# Redesigning a nanobody against a Thiothrix PIN-like domain protein

The target is a PIN-like domain-containing protein from Thiothrix.

Target sequence: METPKRTNYILVDFENTQAIDLALIKNKPVVVILLIGEKQKHLPVTLVRQLLEFPDKVRLIESAGSGKNALDFILACQVGQLSQQDPAGFYHIVSKDKGFDPLVAHLKQQKIFAARHDAFAQIPLFVDQRTVSSNDKIQLLTEYFTKHAKNRPAKRTSLIAYINAVFAKQLPESEVLGLVQVLEQRKLITFNNHDKVSYCL

Starting nanobody, numbered sequentially along the chain: QVQLVESGGGLVQPGRSLRLSCAASGYTLSGNLIAWYRQAPGKQRELVASIYDEDFTQYADSVKGRFTISRDNGKNTVYLQMNSLKPEDTAVYYCNVEGRDYWGQGTQVTVSS

The two are predicted to dock like this:
Amino acid sequence: METPKRTNYILVDFENTQAIDLALIKNKPVVVILLIGEKQKHLPVTLVRQLLEFPDKVRLIESAGSGKNALDFILACQVGQLSQQDPAGFYHIVSKDKGFDPLVAHLKQQKIFAARHDAFAQIPLFVDQRTVSSNDKIQLLTEYFTKHAKNRPAKRTSLIAYINAVFAKQLPESEVLGLVQVLEQRKLITFNNHDKVSYCL
Amino acid sequence: QVQLVESGGGLVQPGRSLRLSCAASGYTLSGNLIAWYRQAPGKQRELVASIYDEDFTQYADSVKGRFTISRDNGKNTVYLQMNSLKPEDTAVYYCNVEGRDYWGQGTQVTVSS
């Protein structure tokens, strides 16, 4: 049963912010709009390759004109048009230019979610705070379970003891229990009615 | 290790109020779009309310004027104040960080006379 997902519209001031990794948008409910200034004649090959991977999620818009703030006006127009069509969207402006902050404030007054970010990778949708701290531990546990298939813990209590031992009993109990929860949430393990562990590595 | 724990549900009569809480550990809610969803028996999960900042909120039409979403960054917690409850508000309520698959167990709200 699929949960409705809010579309995140990401408008990139490419003249201001060229460090863009479109791999971050994979499997995310996003539309990326790259606003390219009139004098931008070249795109990195890596960016072009990524554009070809996401043809339904990424749009290029060239600024017509070279005025002082031509790209800024085009960006604002795009936000206005898109937010009329999708008022429930979340509008992200990627630019170090704080001159966009009044646009964000205006959208807030209209009850349209909006934020400005200094860099593409700083959009909270792309930041996974959980995986920075625990991914290495989950990967290590998965590798141990895979390499030692005949010695896997059979029950919840022995799994907890096993994880404690893997980390030399240096983890607090709440963190060990949290790792068990993440393993189960990712469907790497399951428990039956008698707390017997099954592995789906 | 991310945990989202919903609480505050219960059985109440129509017209009464409940306050739901969503406490997060292992994840900072500040700076993220947080939403309450609900799922009634036999229905799809639906969006109820969203909050991005202290005063940057959106609501489903069916709950506007009755429900208020808020947050306490010091407690890493988001709240849903539900006033003037109706039988059609009966559902399991979940909190979620938008764009993430972090869901708690939910909290049951039952509104019946």
């Amino acid at each position: 049963m699929e949960t409705p997902k809010r579309t995140n519209y990401i408008l990139v001031d490419f003249e201001n912010t060229q460090a863009i990794d479109l791999a971050l948008i994979k499997n995310k409910p996003v539309v990326v709009i790259l606003l390219i200034g009139e004098k931008q004649k070249h795109l990195p090959v890596t960016l072009v390759r990524q554009l070809l991977e996401f043809p339904d999620k990424v749009r290029l818009i060239e600024s017509a004109g070279s005025g002082k703030n031509a790209l800024d006006f085009i960006l604002a127009c795009q936000v206005g048009q898109l937010s009329q069509q999708d008022p429930a969207g979340f509008y992200h402006i990627v630019s170090k230019d704080k001159g966009f902050d009044p646009l964000v404030a205006h959208l807030k007054q209209q009850k349209i979610f909006a934020a400005r970010h200094d860099a593409f990778a700083q959009i909270p949708l792309f930041v996974d705070q959980r995986t920075v701290s625990s991914n290495d531990k989950i990967q290590l546990l998965t590798e141990y379970f895979t390499k030692h298939a005949k010695n896997r813990p059979a029950k919840r209590t022995s799994l907890i003891a096993y994880i404690n031992a893997v980390f030399a009993k240096q983890l607090p109990e709440s963190e060990v229990l949290g790792l068990v929860q993440v393993l189960e949430q990712r469907k790497l393990i399951t428990f039956n009615n008698h707390d017997k562990v099954s592995y789906c590595l | 290790q991310v945990q989202l724990v919903e609480s505050g549900g219960g059985l109440v009569q129509p017209g009464r109020s409940l306050r739901l809480s969503c406490a997060a550990s292992g994840y900072t809610l500040s700076g993220n779009l947080i939403a309450w969803y609900r799922q009634a028996p036999g229905k799809q999960r639906e969006l109820v309310a969203s909050i991005y900042d202290e005063d940057f909120t959106q609501y489903a039409d069916s709950v506007k004027g009755r429900f208020t979403i808020s947050r306490d960054n010091g407690k890493n917690t988001v709240y849903l104040q539900m006033n003037s409850l109706k039988p059609e508000d009966t559902a399991v309520y979940y909190c979620n960080v938008e764009g993430r698959d972090y869901w708690g167990q939910g909290t049951q709200v039952t509104v019946s006379s």

Nothing here has been measured: the structures are predictions, and every statement about binding is inferred from them.

## Round 1: D53Y

With D53Y in CDR2, the nanobody is predicted to bind far more weakly than the starting design. The aspartate has no steady partner on the target, yet with tyrosine there the binder finds no reliable position. The contacts do not explain this, though a bulky ring might disturb the loop. The starting sequence remains the working design.

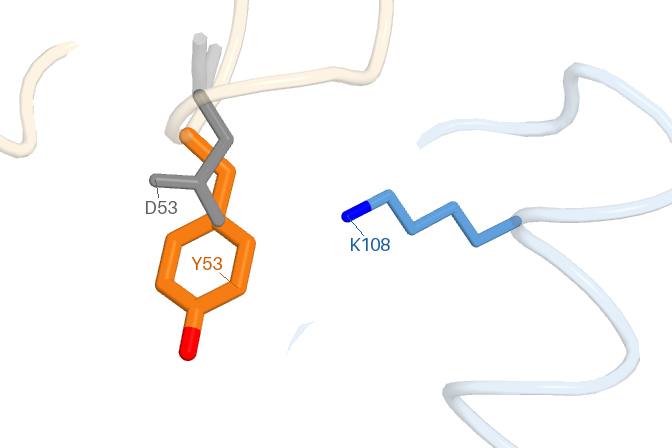
D53Y near target K108, with the old side chain in gray, the new one in orange and the target in blue. Only one of the repeated predictions is pictured each time, with dashes for its possible hydrogen bonds; the text follows the consensus of the predictions, so the two can differ.

## Round 2: T28I/L33P/E98D

T28I/L33P/E98D is predicted to destabilize the complex severely. In CDR1, T28 hydrogen-bonds to target Q129 and L33 rests on target R6, F90 and F113, while E98 in CDR3 forms a salt bridge with that arginine. The variant has no well-defined pose. Isoleucine removes a hydroxyl, proline constrains the backbone and aspartate shortens the acid's reach, so any of them could be responsible.

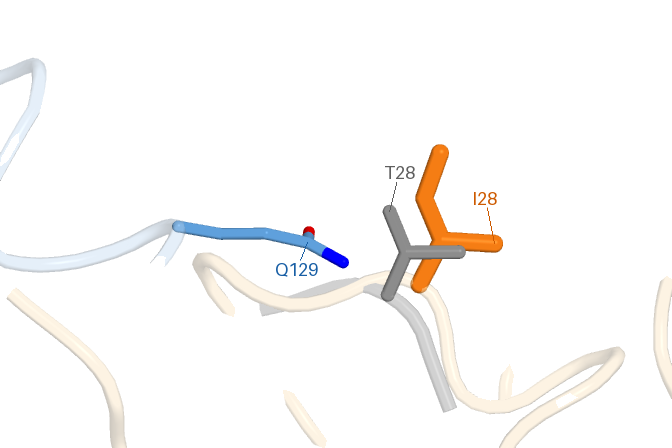
T28I beside target Q129.

## Round 3: T28S/S50W/R100L

Combining T28S, S50W and R100L gives a much poorer predicted binder. Besides the link from T28 to target Q129, this puts at risk the hydrogen bond from S50 in CDR2 to target R6, and those from R100 in CDR3 to the backbone of target P124 and V127. No dependable complex emerges. Tryptophan may crowd its site and a leucine side chain cannot donate hydrogen bonds, but the effects are inseparable here.

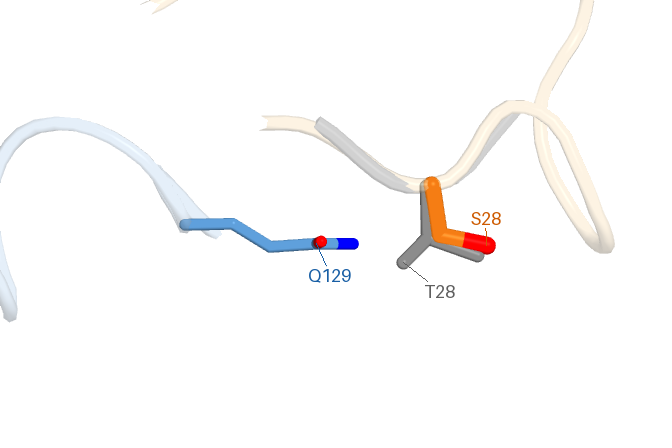
T28S beside target Q129.

## Round 4: Q58E

Q58E, in CDR2, is predicted to destabilize the complex greatly. The glutamine lies against target F113 and hydrogen-bonds to target R6 and the backbone of K111, whereas the glutamate variant cannot be placed with any certainty. Glutamate has nearly the same shape, so the likely trouble is the added charge or the loss of the amide's hydrogen-bond donor.

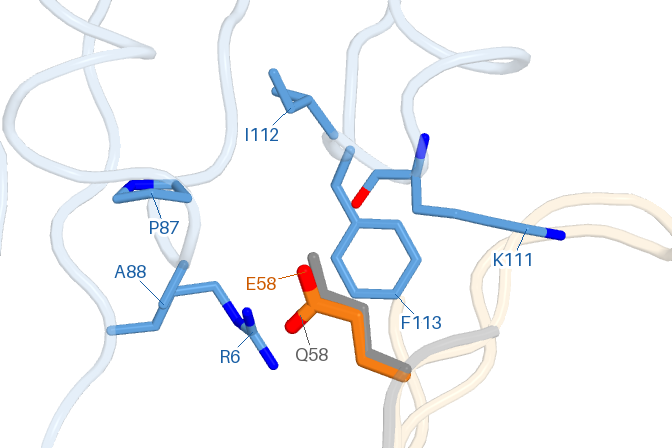
Q58E among target R6, P87, K111 and F113.

## Round 5: T57I

The CDR2 replacement T57I makes a far poorer predicted binder. T57 only grazes target K111 and F113, yet the isoleucine variant loses a clear binding mode. Such light contact does not account for so large an effect, which may be indirect.

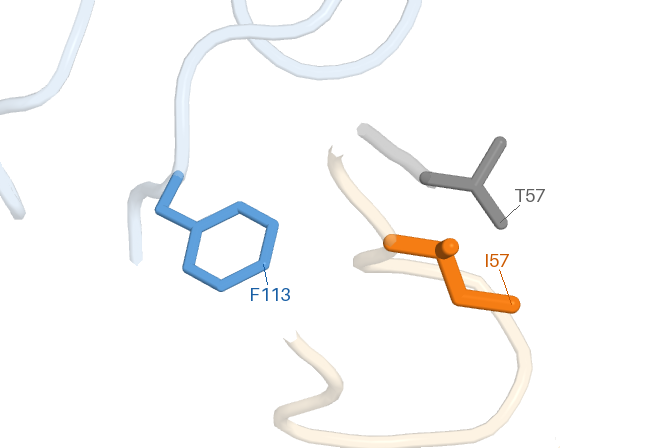
T57I next to target F113.

## Round 6: Y52F

With Y52F, the nanobody is predicted to bind much more weakly. This CDR2 tyrosine sits against target F90, F113 and A115. Phenylalanine keeps the ring, but the variant has no settled pose. The hydroxyl seems to matter, although no hydrogen bond to the target shows why.

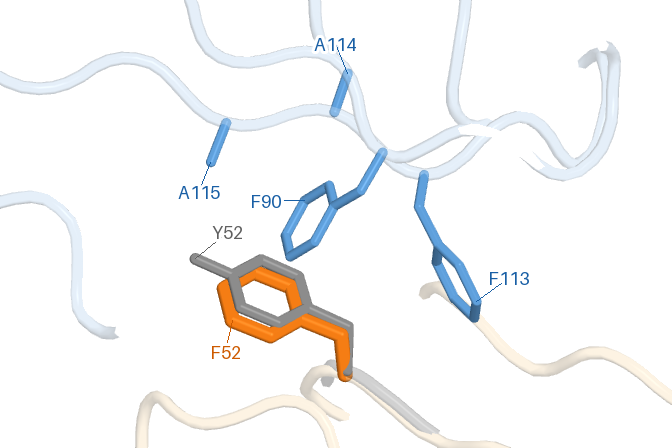
Y52F with target F90, F113, A114 and A115.

## Round 7: F56D/T57N

F56D/T57N is predicted to destabilize the complex. In CDR2, F56 lies across target K108, K111, I112 and F113, with T57 at the edge of that patch. The variant trades the ring for an acid and the threonine for an amide, and its placement is too uncertain to tell which does the harm. The working design is still the starting sequence.

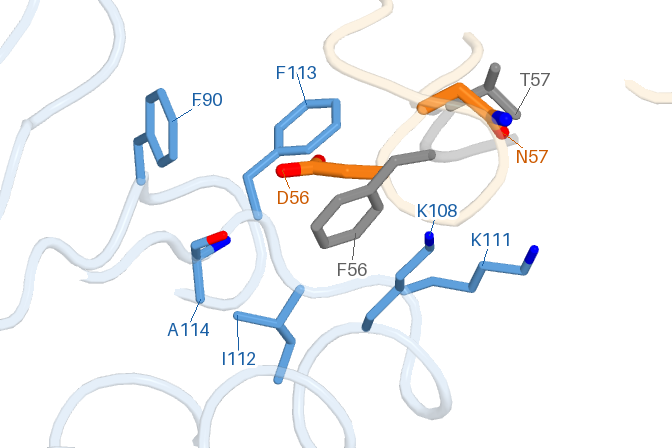
F56D/T57N facing target K108, K111, I112 and F113.

## Round 8: F56D

F56D alone is predicted to stabilize the complex greatly and becomes the working design. The aspartate gives up packing on target K111 and I112, stays against K108 and F113, and takes over the salt bridge to K108 from binder D55. Binder Y27 also gains contact with target R130, and binder Q58 bonds to the backbone of target P87.

A small polar residue apparently suits this spot beside a lysine better than a ring does. The comparison also points to T57N as the liability in round 7.

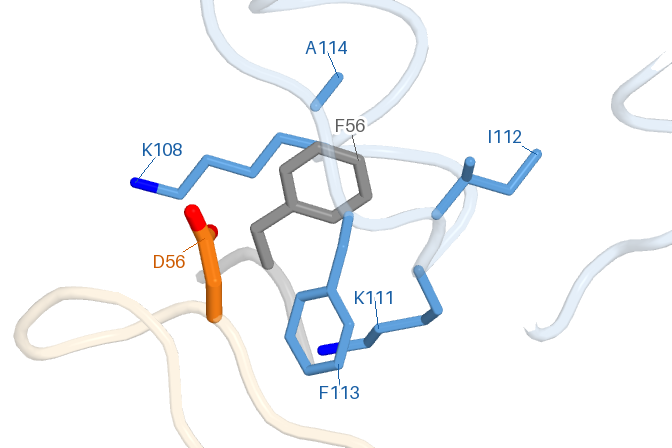
F56D with target K108, F113 and their neighbors.

## Round 9: L33Y/D56Q/Q58F

Against the new working design, L33Y/D56Q/Q58F is a much poorer predicted binder. It enlarges the leucine on target R6, F90 and F113, neutralizes the partner of target K108, and removes the amide that bonds to target R6 and the backbone of P87 and K111. No trustworthy pose remains. Losing that amide would fit round 4, but no single replacement can be blamed.

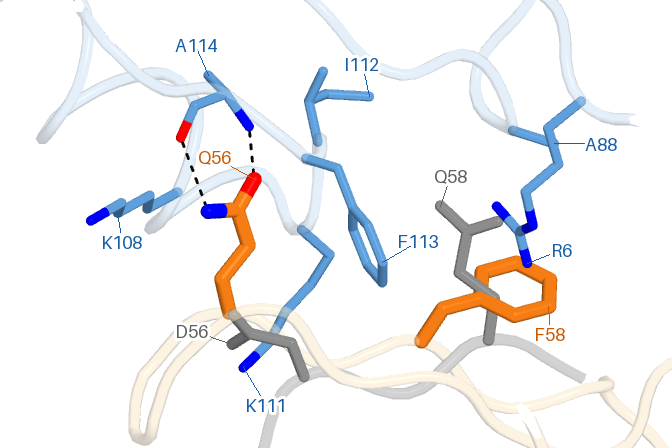
Q58F and D56Q near target R6, K108, K111 and F113.

## Round 10: S30I/T57I

The S30I/T57I variant is predicted to bind more tightly, and both replacements are carried forward. S30 in CDR1 has no steady contact, whereas I30 settles against target Y144, Y162, A165 and V166, a helical patch well suited to a hydrophobic side chain. The binder shifts: its T28 reaches target V166 and the backbone of A165, its Y52 meets target H148, and its Y27 leaves target Q129.

I57, like the threonine, only brushes target K111 and F113. Since T57I alone does badly in round 5, S30I is the likelier source of the gain, though it is not tested separately.

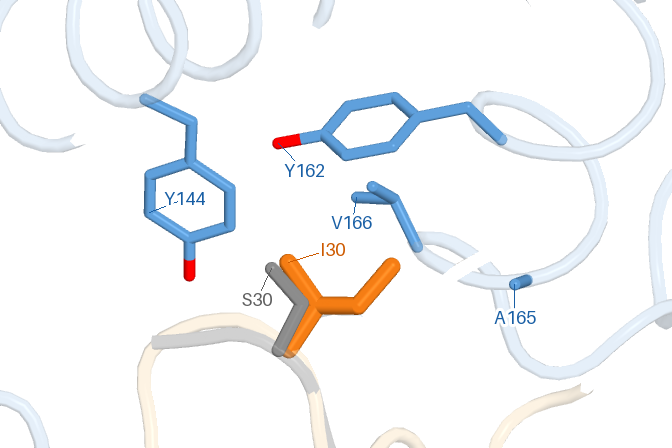
S30I with target Y144, Y162, A165 and V166.

## Round 11: D53Y/D56Q/E98D

D53Y/D56Q/E98D yields a better predicted binder, which becomes the working design. In the shifted pose, D53 hydrogen-bonds to target H148 and N151, and Y53 exchanges this for packing against target Y144, K147 and H148. Q56 loses the salt bridge to target K108 but still touches K108 and F113, and it bonds to the backbone of target A114. D98 keeps the salt bridge with target R6 and adds a hydrogen bond to target N8.

The credit cannot be divided. Each replacement has appeared in a poorer variant, D53Y on its own, which suggests that their value depends on the pose and the surrounding sequence.

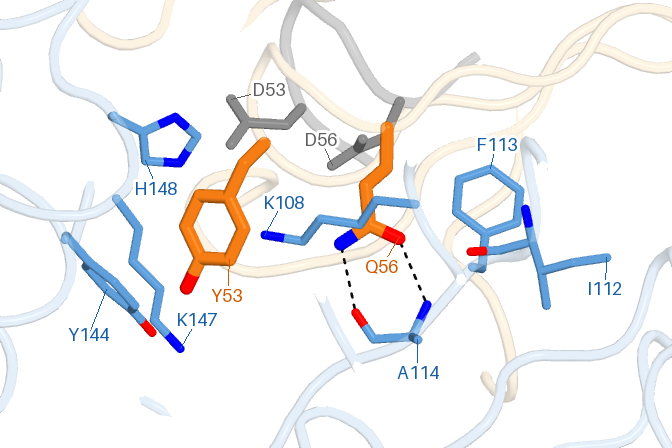
D53Y and D56Q with target K108, F113, A114, Y144, K147 and H148.

## Round 12: E54Q

E54Q, in CDR2, is predicted to destabilize the complex sharply and is dropped. The glutamate lies against target H148 and N151 and hydrogen-bonds to both, while the glutamine holds no lasting contact. The binder moves, and CDR1 loses links to target R130, A165 and V166, although binder Y53 picks up target A115. The carboxylate, a stronger hydrogen-bond acceptor than an amide, probably helps fix the binder's orientation.

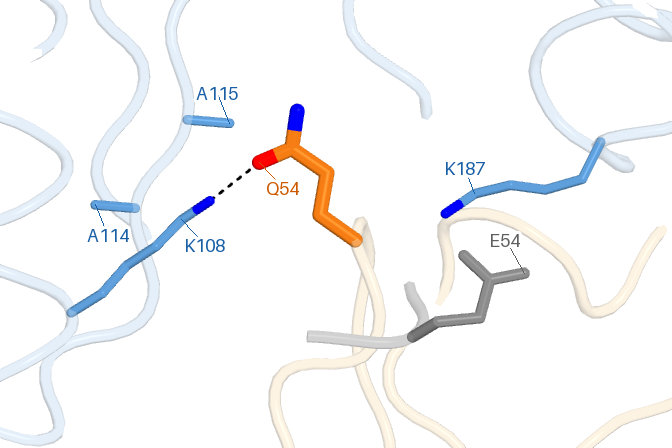
E54Q with target K108, A114, A115 and K187.

## Round 13: S50Y

With S50Y, the nanobody is predicted to bind far more weakly. Serine touches target F113 and hydrogen-bonds to target R6, whereas tyrosine touches both without that bond. Binder G26, I30 and Q58 also lose hydrogen bonds to target R130, Q129 and P87, respectively. The site seems to have little room for a ring, consistent with the S50W-containing variant of round 3, and serine stays.

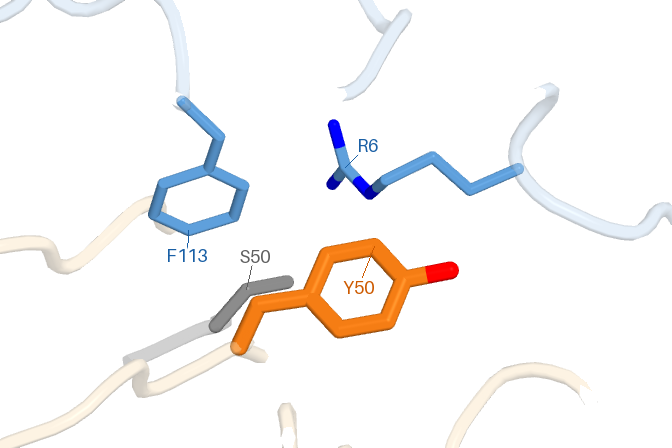
S50Y beside target R6 and F113.

## Round 14: I30L/L33M

The CDR1 pair I30L/L33M makes a poorer predicted binder. L30 stays on the helical patch but trades target A165 for H148 and adds a backbone hydrogen bond to target Y144. M33 meets the same target residues as L33. Elsewhere, binder G26 loses its bond to target R130, and packing on target H148 by binder R71 and on N151 by binder E54 is lost. Side-chain shape may matter as well as hydrophobicity, though at which position is unclear.

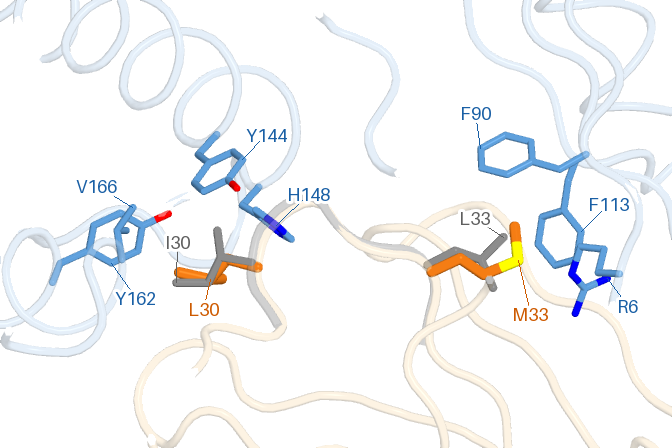
I30L/L33M with target R6, F90, F113, Y144, H148, Y162 and V166.

## Round 15: Y27F/I51M/D98S

Y27F/I51M/D98S is predicted to bind more weakly than the working design. In CDR1, F27 leaves target R130 and only skims target A168. Position 51 in CDR2 remains marginal to target F113, and S98 loses both the salt bridge to target R6 and the hydrogen bond to N8. New framework contacts with target P4 come alongside lost CDR1 bonds to target Q129 and R130. The missing acid is a plausible cause, but it is not isolated.

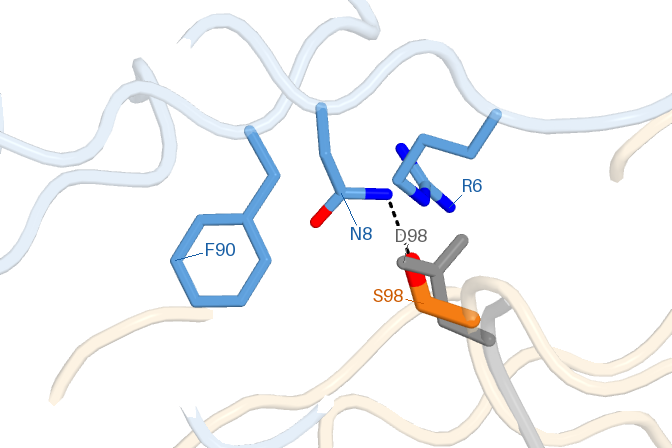
D98S near target R6, N8 and F90.

## Round 16: G31R

G31R, in CDR1, is predicted to destabilize the complex and is not kept. Glycine makes only faint contact with target P124, Y144 and H148, while arginine reaches target L140. Binder Y27 and T28 gain contacts, but binder G26 and I30 lose their backbone bonds to target R130 and Q129, and I30 comes off target A165. Accommodating the long side chain seems to cost the loop more than it gains.

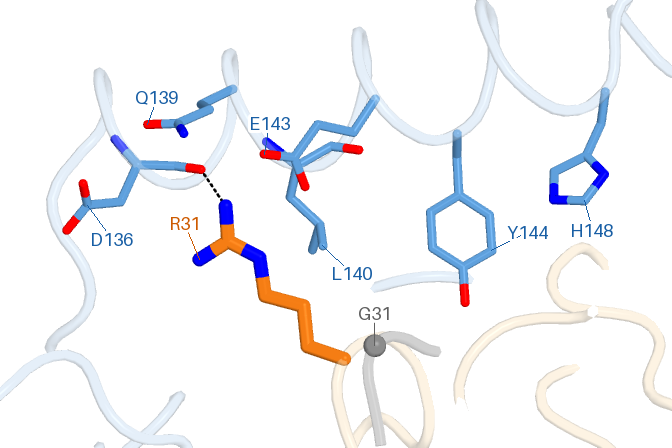
G31R among target L140, E143, Y144 and H148.

## What the predictions favor for this target

The best design comes from round 11. It carries S30I/D53Y/F56Q/T57I/E98D and is predicted to bind far more tightly than the starting nanobody, with a well-defined modelled interface.

Final sequence: QVQLVESGGGLVQPGRSLRLSCAASGYTLIGNLIAWYRQAPGKQRELVASIYYEDQIQYADSVKGRFTISRDNGKNTVYLQMNSLKPEDTAVYYCNVDGRDYWGQGTQVTVSS

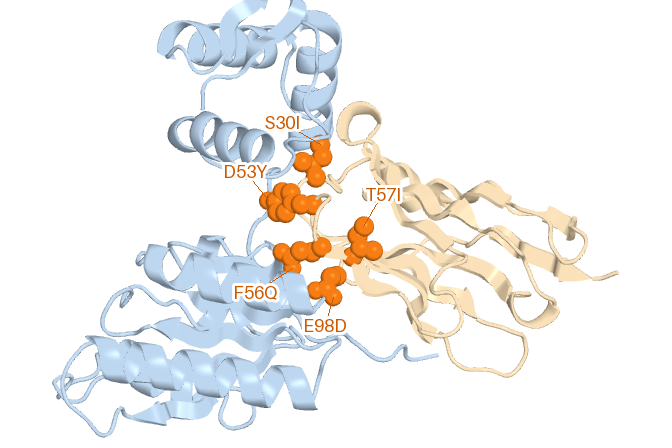
The whole final complex, with the target in pale blue, the binder in pale orange and the side chains that differ from the start as orange spheres.

The predictions favor a binder that spans two target surfaces. Around target R6, F90 and F113, they favor leucine at binder position 33, a small hydroxyl side chain at 50, tyrosine at 52, an amide at 58 and an acid at 98. Position 56 does well with aspartate or, in the final context, glutamine beside target K108. Binder R100 adds hydrogen bonds to the target backbone around P124 to V127.

On the surface around target Y144, H148 and Y162, they favor isoleucine at binder position 30 and glutamate at 54, with glycine at 31 and T28 bonding to the backbone of target A165. Tyrosine at 53 appears to fit once the binder has shifted onto this patch.

The clearest things to avoid are a ring at 50, arginine at 31, removing the hydroxyl at 52, neutralizing 54 and making 58 acidic. Position 57 needs caution despite its light contact: asparagine fares poorly, and isoleucine is tolerated only alongside other replacements. The preferences at 28, 30, 33, 98 and 100 are less certain, because those positions change only in combination.